Substitutions in a nanobody designed against bovine VWA7

The target was von Willebrand factor A domain-containing protein 7 (VWA7) from Bos taurus.

Target sequence used: ASSLSFVLDTTGSMGEEINAAKIQARHIVEQRRGTPMEPTQYVLVPFHDPGFGPVFTTSDPDSFWQQLNEMHALGGGDEPEMCLSALELALLHTPPLSDIFVFTDASPKDAFLTNRVESLTQERRCRVTFLVTEDPSRAQGRARREVLSPLRFEPYEAVALASGGEVIFTEDQYIQDVAAIVGDSIADLVTLPL

Starting nanobody, numbered sequentially along the chain: QLQLVESGGGLVQPGGSLRLSCAASGFTFSKYGMAWVRQPHGKGLEYIAMIRSSGSYTYYADSVKGRFTISRDNAKNTLYLQMNSLKPEDTAMYYCVTPRYEGNIYEDYKGQGTQVTVSS

Predicted complex (target, then binder):
């Protein structure tokens, strides 16, 4: 395939998520080096509230690392996130048969895009995996009387399923280890029959 | 026309059991996660159980964990809640819900509910 594409939540502190993305990318590049699956392109789409983008694309992994390091400087925003908008943008700039990884700690506020993004993942034949640093069972919102739906992450589940990927829920302290494990598993796909 | 129709509620003694059903129509049931929510009279909603579309993942609120079991039959478009060891504090209107994400606002769609009353 051809591209390693990251869609990154840049609200608040992003250190753990950015480190996880760097670790995952390193694992994938090292495992695929010298094979037909070696990435030839890297795509990065940040998102936050109220915005998303721009798309960053490079063929140089060092430029990709540098762009990721610079994400720390953006600072925080609100919790509601334009995750599916950023993912749509990434899909439009990602070559077919590529893996796309989404890092976020929040459910989407642009869930109306779910069906469109599902269709686009299938048209582009891209596999989308979400790494979510939030407990889907948490019922209490930040506001005193807010009740959180356990179904709030269903848009991510729908997109992942349509694309052949998955949604992985974890915690900030584990995200780097989880991303490395996911990266190793994806790199091992070269050895699995299809 | 999306519809969720709950049934199986009623009056039961403490320690008893009930099985709630939710018949779904008007959408592709097998593509969506489902949940049960309850509302005691005059109080707010509490999400008590959730199940993914495939049935591979379930969630339970601490208040019901170990006593209630959520399940689904995708062939029959039906969601279930098996409630065991019922307590008076389980008295509430019970609704099944499914996600709705039209427009810019995420909001769960909720049926009309079925009443569960636990009293001696």
């Amino acid at each position: 395939a051809s591209s390693l594409s990251f869609v990154l939540d840049t609200t608040g502190s992003m250190g753990e998520e950015i480190n996880a993305a760097k670790i995952q990318a390193r694992h994938i590049v090292e495992q695929r080096r010298g094979t037909p699956m070696e990435p030839t392109q890297y795509v990065l789409v940040p998102f936050h509230d109220p915005g998303f983008g721009p798309v960053f694309t490079t063929s140089d992994p060092d430029s990709f690392w540098q762009q990721l390091n610079e994400m720390h400087a953006l600072g925080g925003g609100d919790e509601p996130e334009m995750c599916l908008s950023a993912l749509e943008l990434a899909l439009l700039h990602t070559p077919p048969l590529s893996d796309i990884f989404v890092f976020t700690d929040a459910s989407p506020k642009d869930a109306f895009l779910t069906n469109r993004v599902e269709s686009l993942t299938q048209e582009r034949r891209c596999r989308v995996t979400f790494l979510v640093t939030e407990d889907p069972s948490r019922a209490q919102g930040r506001a005193r009387r807010e009740v959180l739906s356990p179904l709030r992450f269903e848009p991510y589940e729908a997109v992942a399923l349509a694309s052949g990927g998955e949604v992985i829920f974890t915690e900030d302290q584990y995200i780097q280890d989880v991303a490395a494990i996911v990266g190793d598993s994806i790199a091992d796909l070269v050895t699995l029959p299809l | 026309q999306l519809q969720l129709v709950e049934s199986g509620g009623g009056l039961v003694q403490p320690g008893g059991s009930l099985r709630l059903s939710c018949a779904a129509s008007g959408f592709t049931f097998s593509k969506y996660g489902m949940a049960w929510v309850r509302q005691p009279h005059g109080k707010g909603l509490e999400y008590i159980a959730m199940i993914r579309s495939s049935g591979s993942y379930t969630y339970y609120a601490d208040s019901v964990k170990g006593r209630f079991t959520i399940s689904r039959d995708n062939a029959k478009n039906t969601l279930y809640l098996q409630m065991n060891s019922l307590k008076p504090e389980d008295t509430a209107m019970y609704y099944c819900v499914t996600p709705r994400y039209e427009g810019n606002i995420y909001e769960d769609y909720k049926g009309q509910g079925t009443q569960v009353t636990v009293s001696s």

All structures and binding effects described here were computed, and none was measured.

The first mutant carried S53→H in the nanobody's second complementarity-determining region (CDR2), where serine had no consistent contact with the target. The modelled interaction was about as strong as before, and the substitution was not kept. H53 lay against the target's helical residue L161, and nanobody R52 gained a salt bridge to target E166, while nanobody Y59 exchanged its contacts with target S137 and P150 for one with P136. Reaching L161 with a fairly polar ring was apparently not enough to matter.

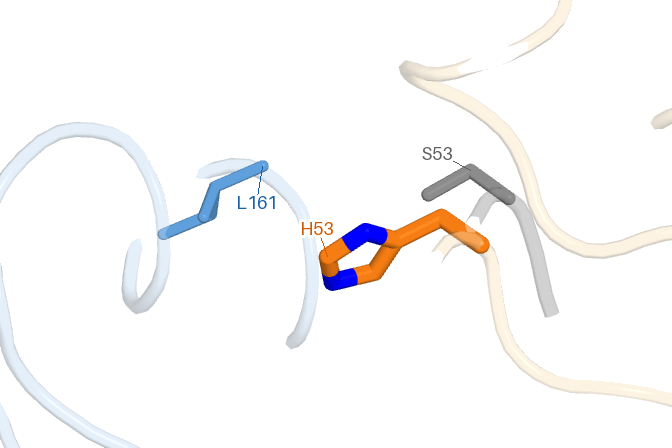
S53→H beside target L161, with the old side chain in gray, the new one in orange and the target in blue. These views use one predicted model apiece and draw its polar contacts as dashes; some don't hold up in repeat predictions, and the text doesn't count them.

In CDR3, Y106→T replaced a tyrosine that touched target L151 and R152 and hydrogen-bonded to the L151 backbone. The change was predicted to be harmless but offered no advantage, so tyrosine stayed. T106 contacted target F112 instead. Nanobody E102 gained a hydrogen bond to target N115, while the backbone of nanobody G33 lost its bond to target E154, suggesting that gains and losses roughly cancelled.

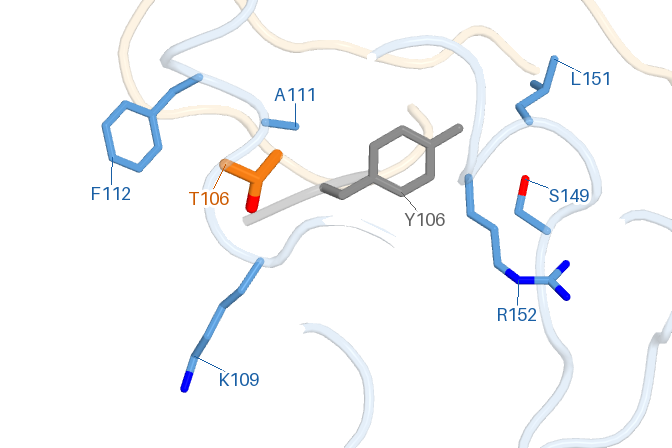
Y106→T with target K109, A111, F112, S149, L151 and R152.

S53→K put a long, positively charged side chain in place of the nanobody's unengaged serine. This mutant was a poorer predicted binder than the parent sequence and was set aside. It could not be placed reliably on the target, so no contacts were available to explain the loss.

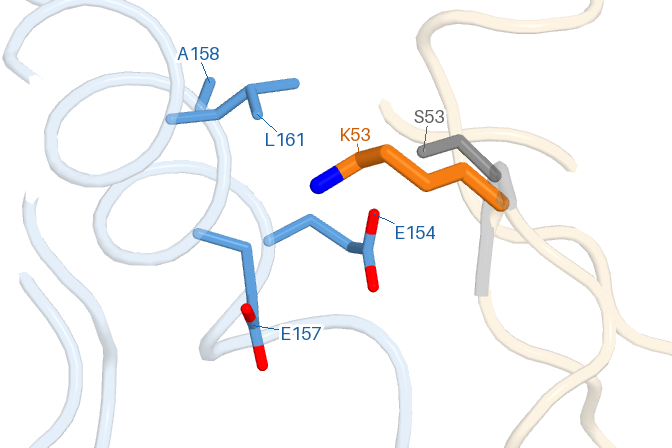
S53→K with target E154, E157, A158 and L161.

S53→Y exchanged the same free serine for a large aromatic residue. The modelled interaction became stronger, and this mutant became the parent sequence. Y53 rested against target L161, with no other clear change in contacts. Histidine had reached the same leucine without benefit, so the larger, more hydrophobic tyrosine ring probably covered it more effectively.

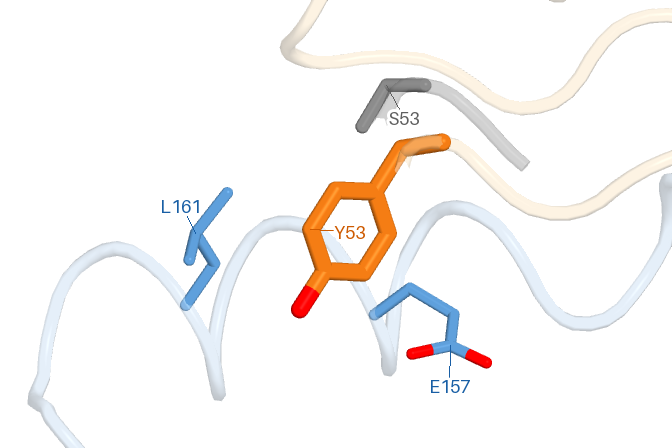
S53→Y with target E157 and L161.

Y106→M was made in this new parent sequence, in which nanobody Y106 touched target A111 and P155 and still hydrogen-bonded to the L151 backbone. Predicted binding was essentially unchanged, and methionine was not adopted. M106 lay along target L151, R152 and P155, and nanobody Y57, Y101 and I105 picked up contacts with target P136, E154 and K109, respectively. Flexible nonpolar packing and these additions may have made up for the missing hydrogen bond.

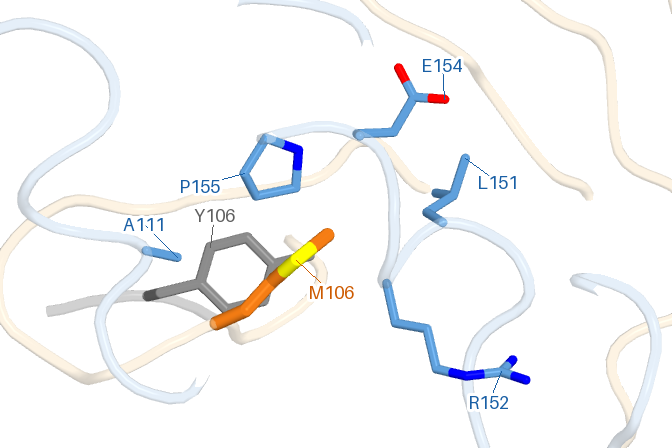
Y106→M, with the old binder overlaid on the new pose, near target A111, L151, R152, E154 and P155.

Y106→D substituted a short, acidic side chain for the ring that met target A111, L151 and P155. The mutant was expected to be a far weaker binder and was dropped. Its position on the target was too uncertain for contacts to be assigned. Since the small, neutral threonine had been tolerated earlier, a likelier cause than loss of the ring was the negative charge, introduced near nonpolar residues and target E154.

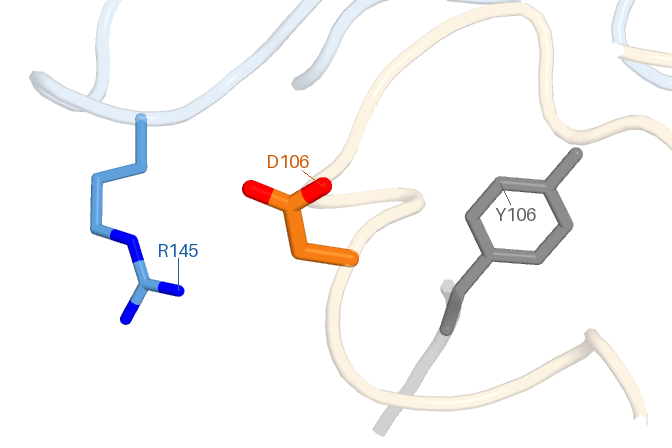
Y106→D, with the old binder overlaid on the new pose and target R145 drawn.

Near the start of CDR3, P99→A removed a proline that contacted target L151 and E154. The substitution was predicted neither to boost nor to diminish binding, and proline was retained. A99 kept only the E154 contact, and nanobody Y106 lost its hydrogen bond to the target backbone. New contacts from nanobody R52 and Y57 to target E157, and from nanobody Y47 to target L148, may have compensated.

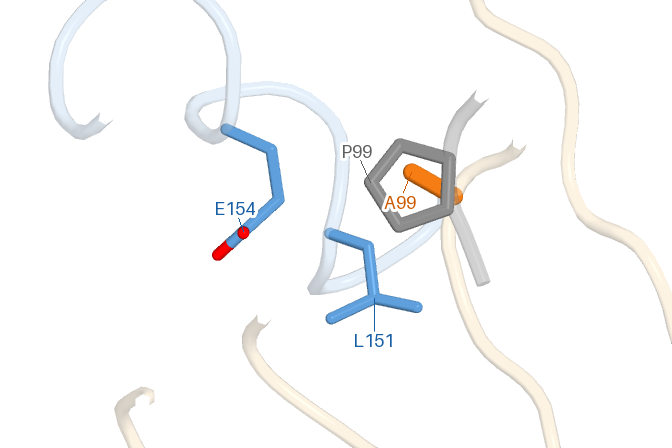
P99→A with target L151 and E154.

Y106→W enlarged the nanobody ring that touched target A111 and P155, removing the hydroxyl available to the L151 backbone. The result was a far better predicted binder, which took over as the parent sequence. W106 packed against target A111, T114, E154, P155 and A158, and hydrogen-bonded to T114 and the A111 backbone. Nanobody Y101 left target P155 but gained contact with N115 and a hydrogen bond to the F112 backbone, while nanobody K31 replaced Y53 against target L161. The indole probably suited this site because it was broad enough to span two helical segments while also supplying a hydrogen-bond donor.

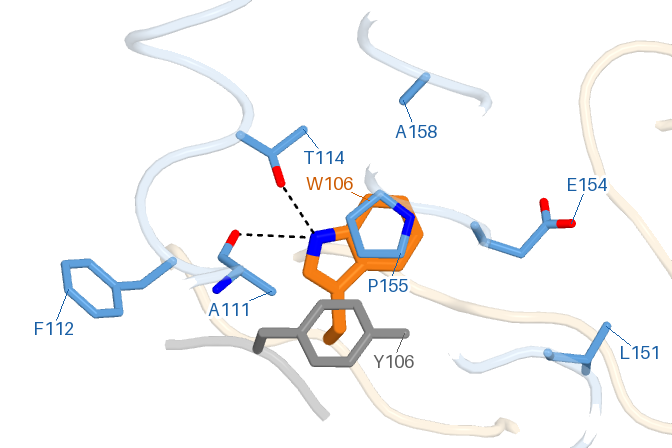
Y106→W with target A111, F112, T114, L151, E154, P155 and A158.

In CDR1, Y32→V shortened a residue that only grazed target E154. The modelled interaction held steady, and the parent sequence was left as it was. V32 was just as peripheral, although nanobody Y53 returned to target L161 in place of K31 and hydrogen-bonded to target E166. The ring at position 32 seemed to contribute little.

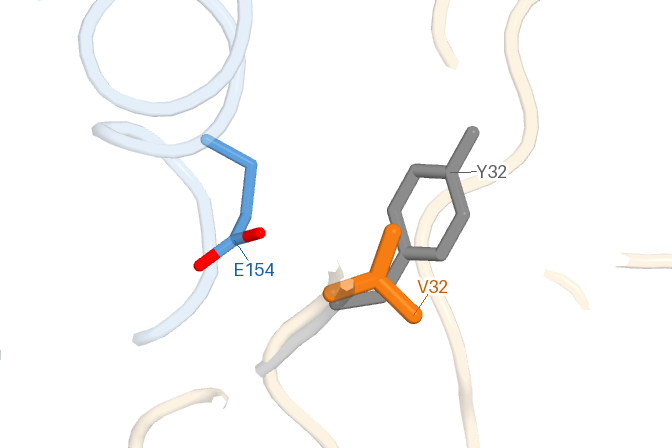
Y32→V with target E154.

Y57→W altered a CDR2 tyrosine that had no persistent target contact in the parent sequence. This mutant was expected to bind about equally well and was not carried forward. W57 reached target P136, in a loop, and L194, at the end of the modelled chain, but this extra packing apparently brought no net benefit.

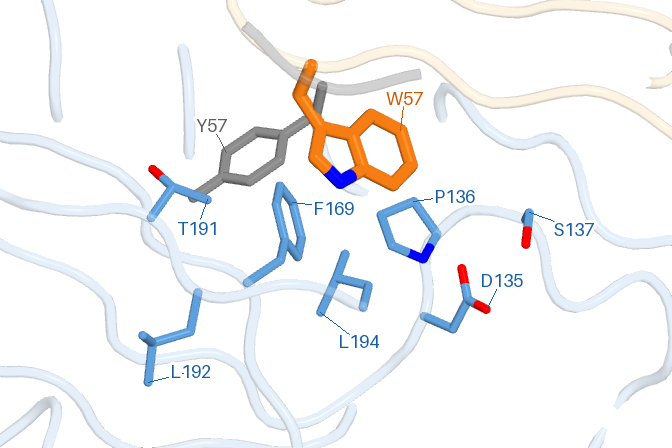
Y57→W with target D135, P136, S137, F169, T191, L192 and L194.

Y57→T replaced the same unengaged tyrosine with a small, branched, polar residue. It was predicted to boost binding and joined Y53 and W106 in the parent sequence. T57 made no lasting contact with the target either, so contacts did not explain the gain. Threonine may have supported the local backbone shape or needed less room than either aromatic residue.

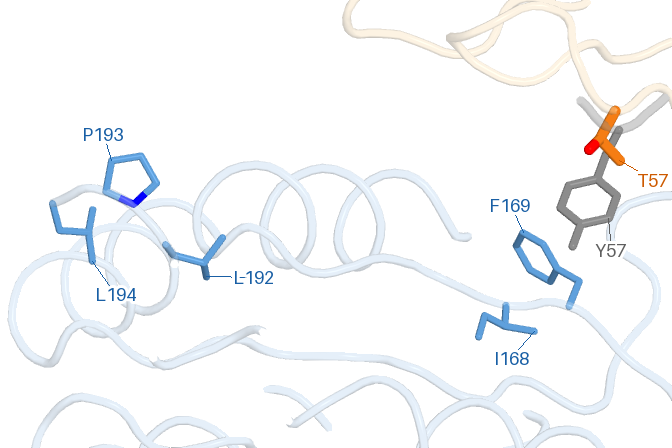
Y57→T with target I168, F169, L192, P193 and L194.

Y32→K introduced a positive charge where the nanobody's tyrosine brushed target E154. The substitution was predicted to be slightly harmful and was not kept. K32 scarcely reached E154 and formed no salt bridge. Nanobody Y101 lost its contacts with target T114 and N115, and nanobody N104 lost target F112. As valine had been tolerated, the lysine may have unsettled the neighbouring CDR3.

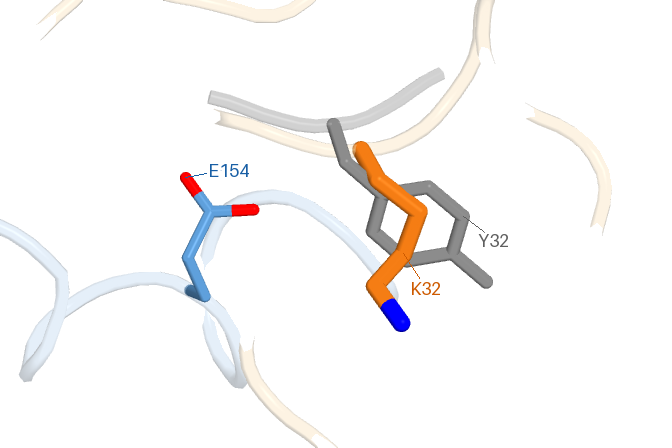
Y32→K with target E154.

Y101→S removed a CDR3 ring that lay against target F112, T114 and N115 and hydrogen-bonded to the F112 backbone. Little changed in the strength of the modelled interaction, and tyrosine was retained. S101 had no regular target partner, and nanobody W106 lost its hydrogen bond to the backbone of target A111. The contacts did not explain why these losses cost so little.

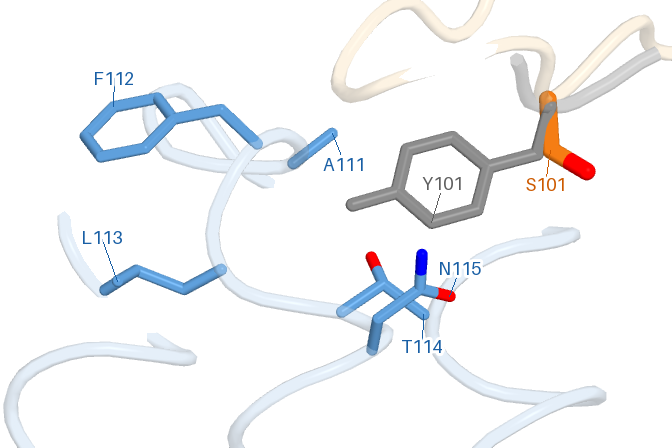
Y101→S with target A111, F112, L113, T114 and N115.

R52→F replaced a CDR2 arginine that formed a salt bridge with target E157, hydrogen-bonded to the V167 backbone and leaned on F169. The substitution was predicted to diminish binding greatly, and arginine stayed. No dependable bound arrangement emerged. Phenylalanine could supply neither the charge nor the hydrogen bond, which plausibly cost the nanobody its link to both a helix and a strand of the target.

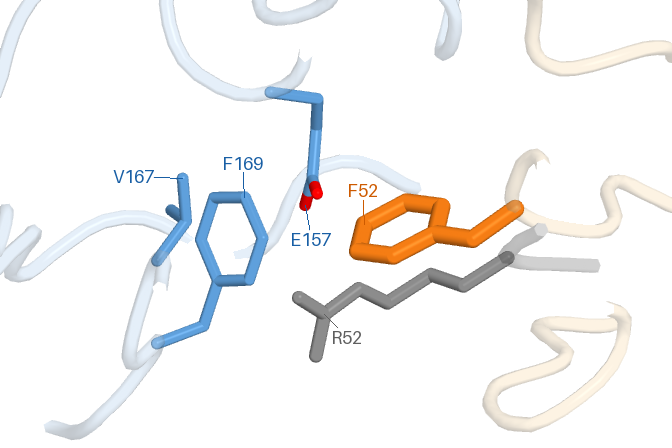
R52→F with target E157, V167 and F169.

The best design of the series carried S53→Y + Y57→T + Y106→W. It was a far better predicted binder than the starting nanobody, and its interface was modelled with confidence.

Its sequence was: QLQLVESGGGLVQPGGSLRLSCAASGFTFSKYGMAWVRQPHGKGLEYIAMIRYSGSTTYYADSVKGRFTISRDNAKNTLYLQMNSLKPEDTAMYYCVTPRYEGNIWEDYKGQGTQVTVSS

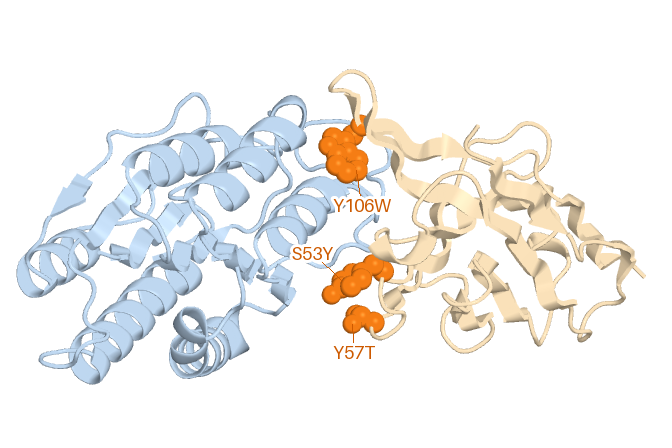
The whole final complex, with the target in pale blue, the nanobody in pale orange and the side chains that differ from the start as orange spheres.

Taken together, the predictions favored tryptophan at nanobody position 106, spanning the target's helical segments around A111 and P155, and arginine at 52, paired with target E157 and the V167 backbone. They also favored tyrosine at 53, which lay against target L161 in the final model, and threonine over an aromatic residue at 57, despite its lack of direct contact. The target loop from V147 to L151 was held by the largely nonpolar nanobody residues A35, Y47, M50, V97 and P99, while nanobody D108 and G33 hydrogen-bonded to target S149 and E154, respectively. Of these supporting positions, only 99 was varied.

Alanine at nanobody position 99, valine at 32 and serine at 101 were each predicted to be harmless, so a visible contact did not always mark an essential side chain. The predictions argued most strongly against aspartate at 106 and phenylalanine at 52, plainly against lysine at 53, and mildly against lysine at 32.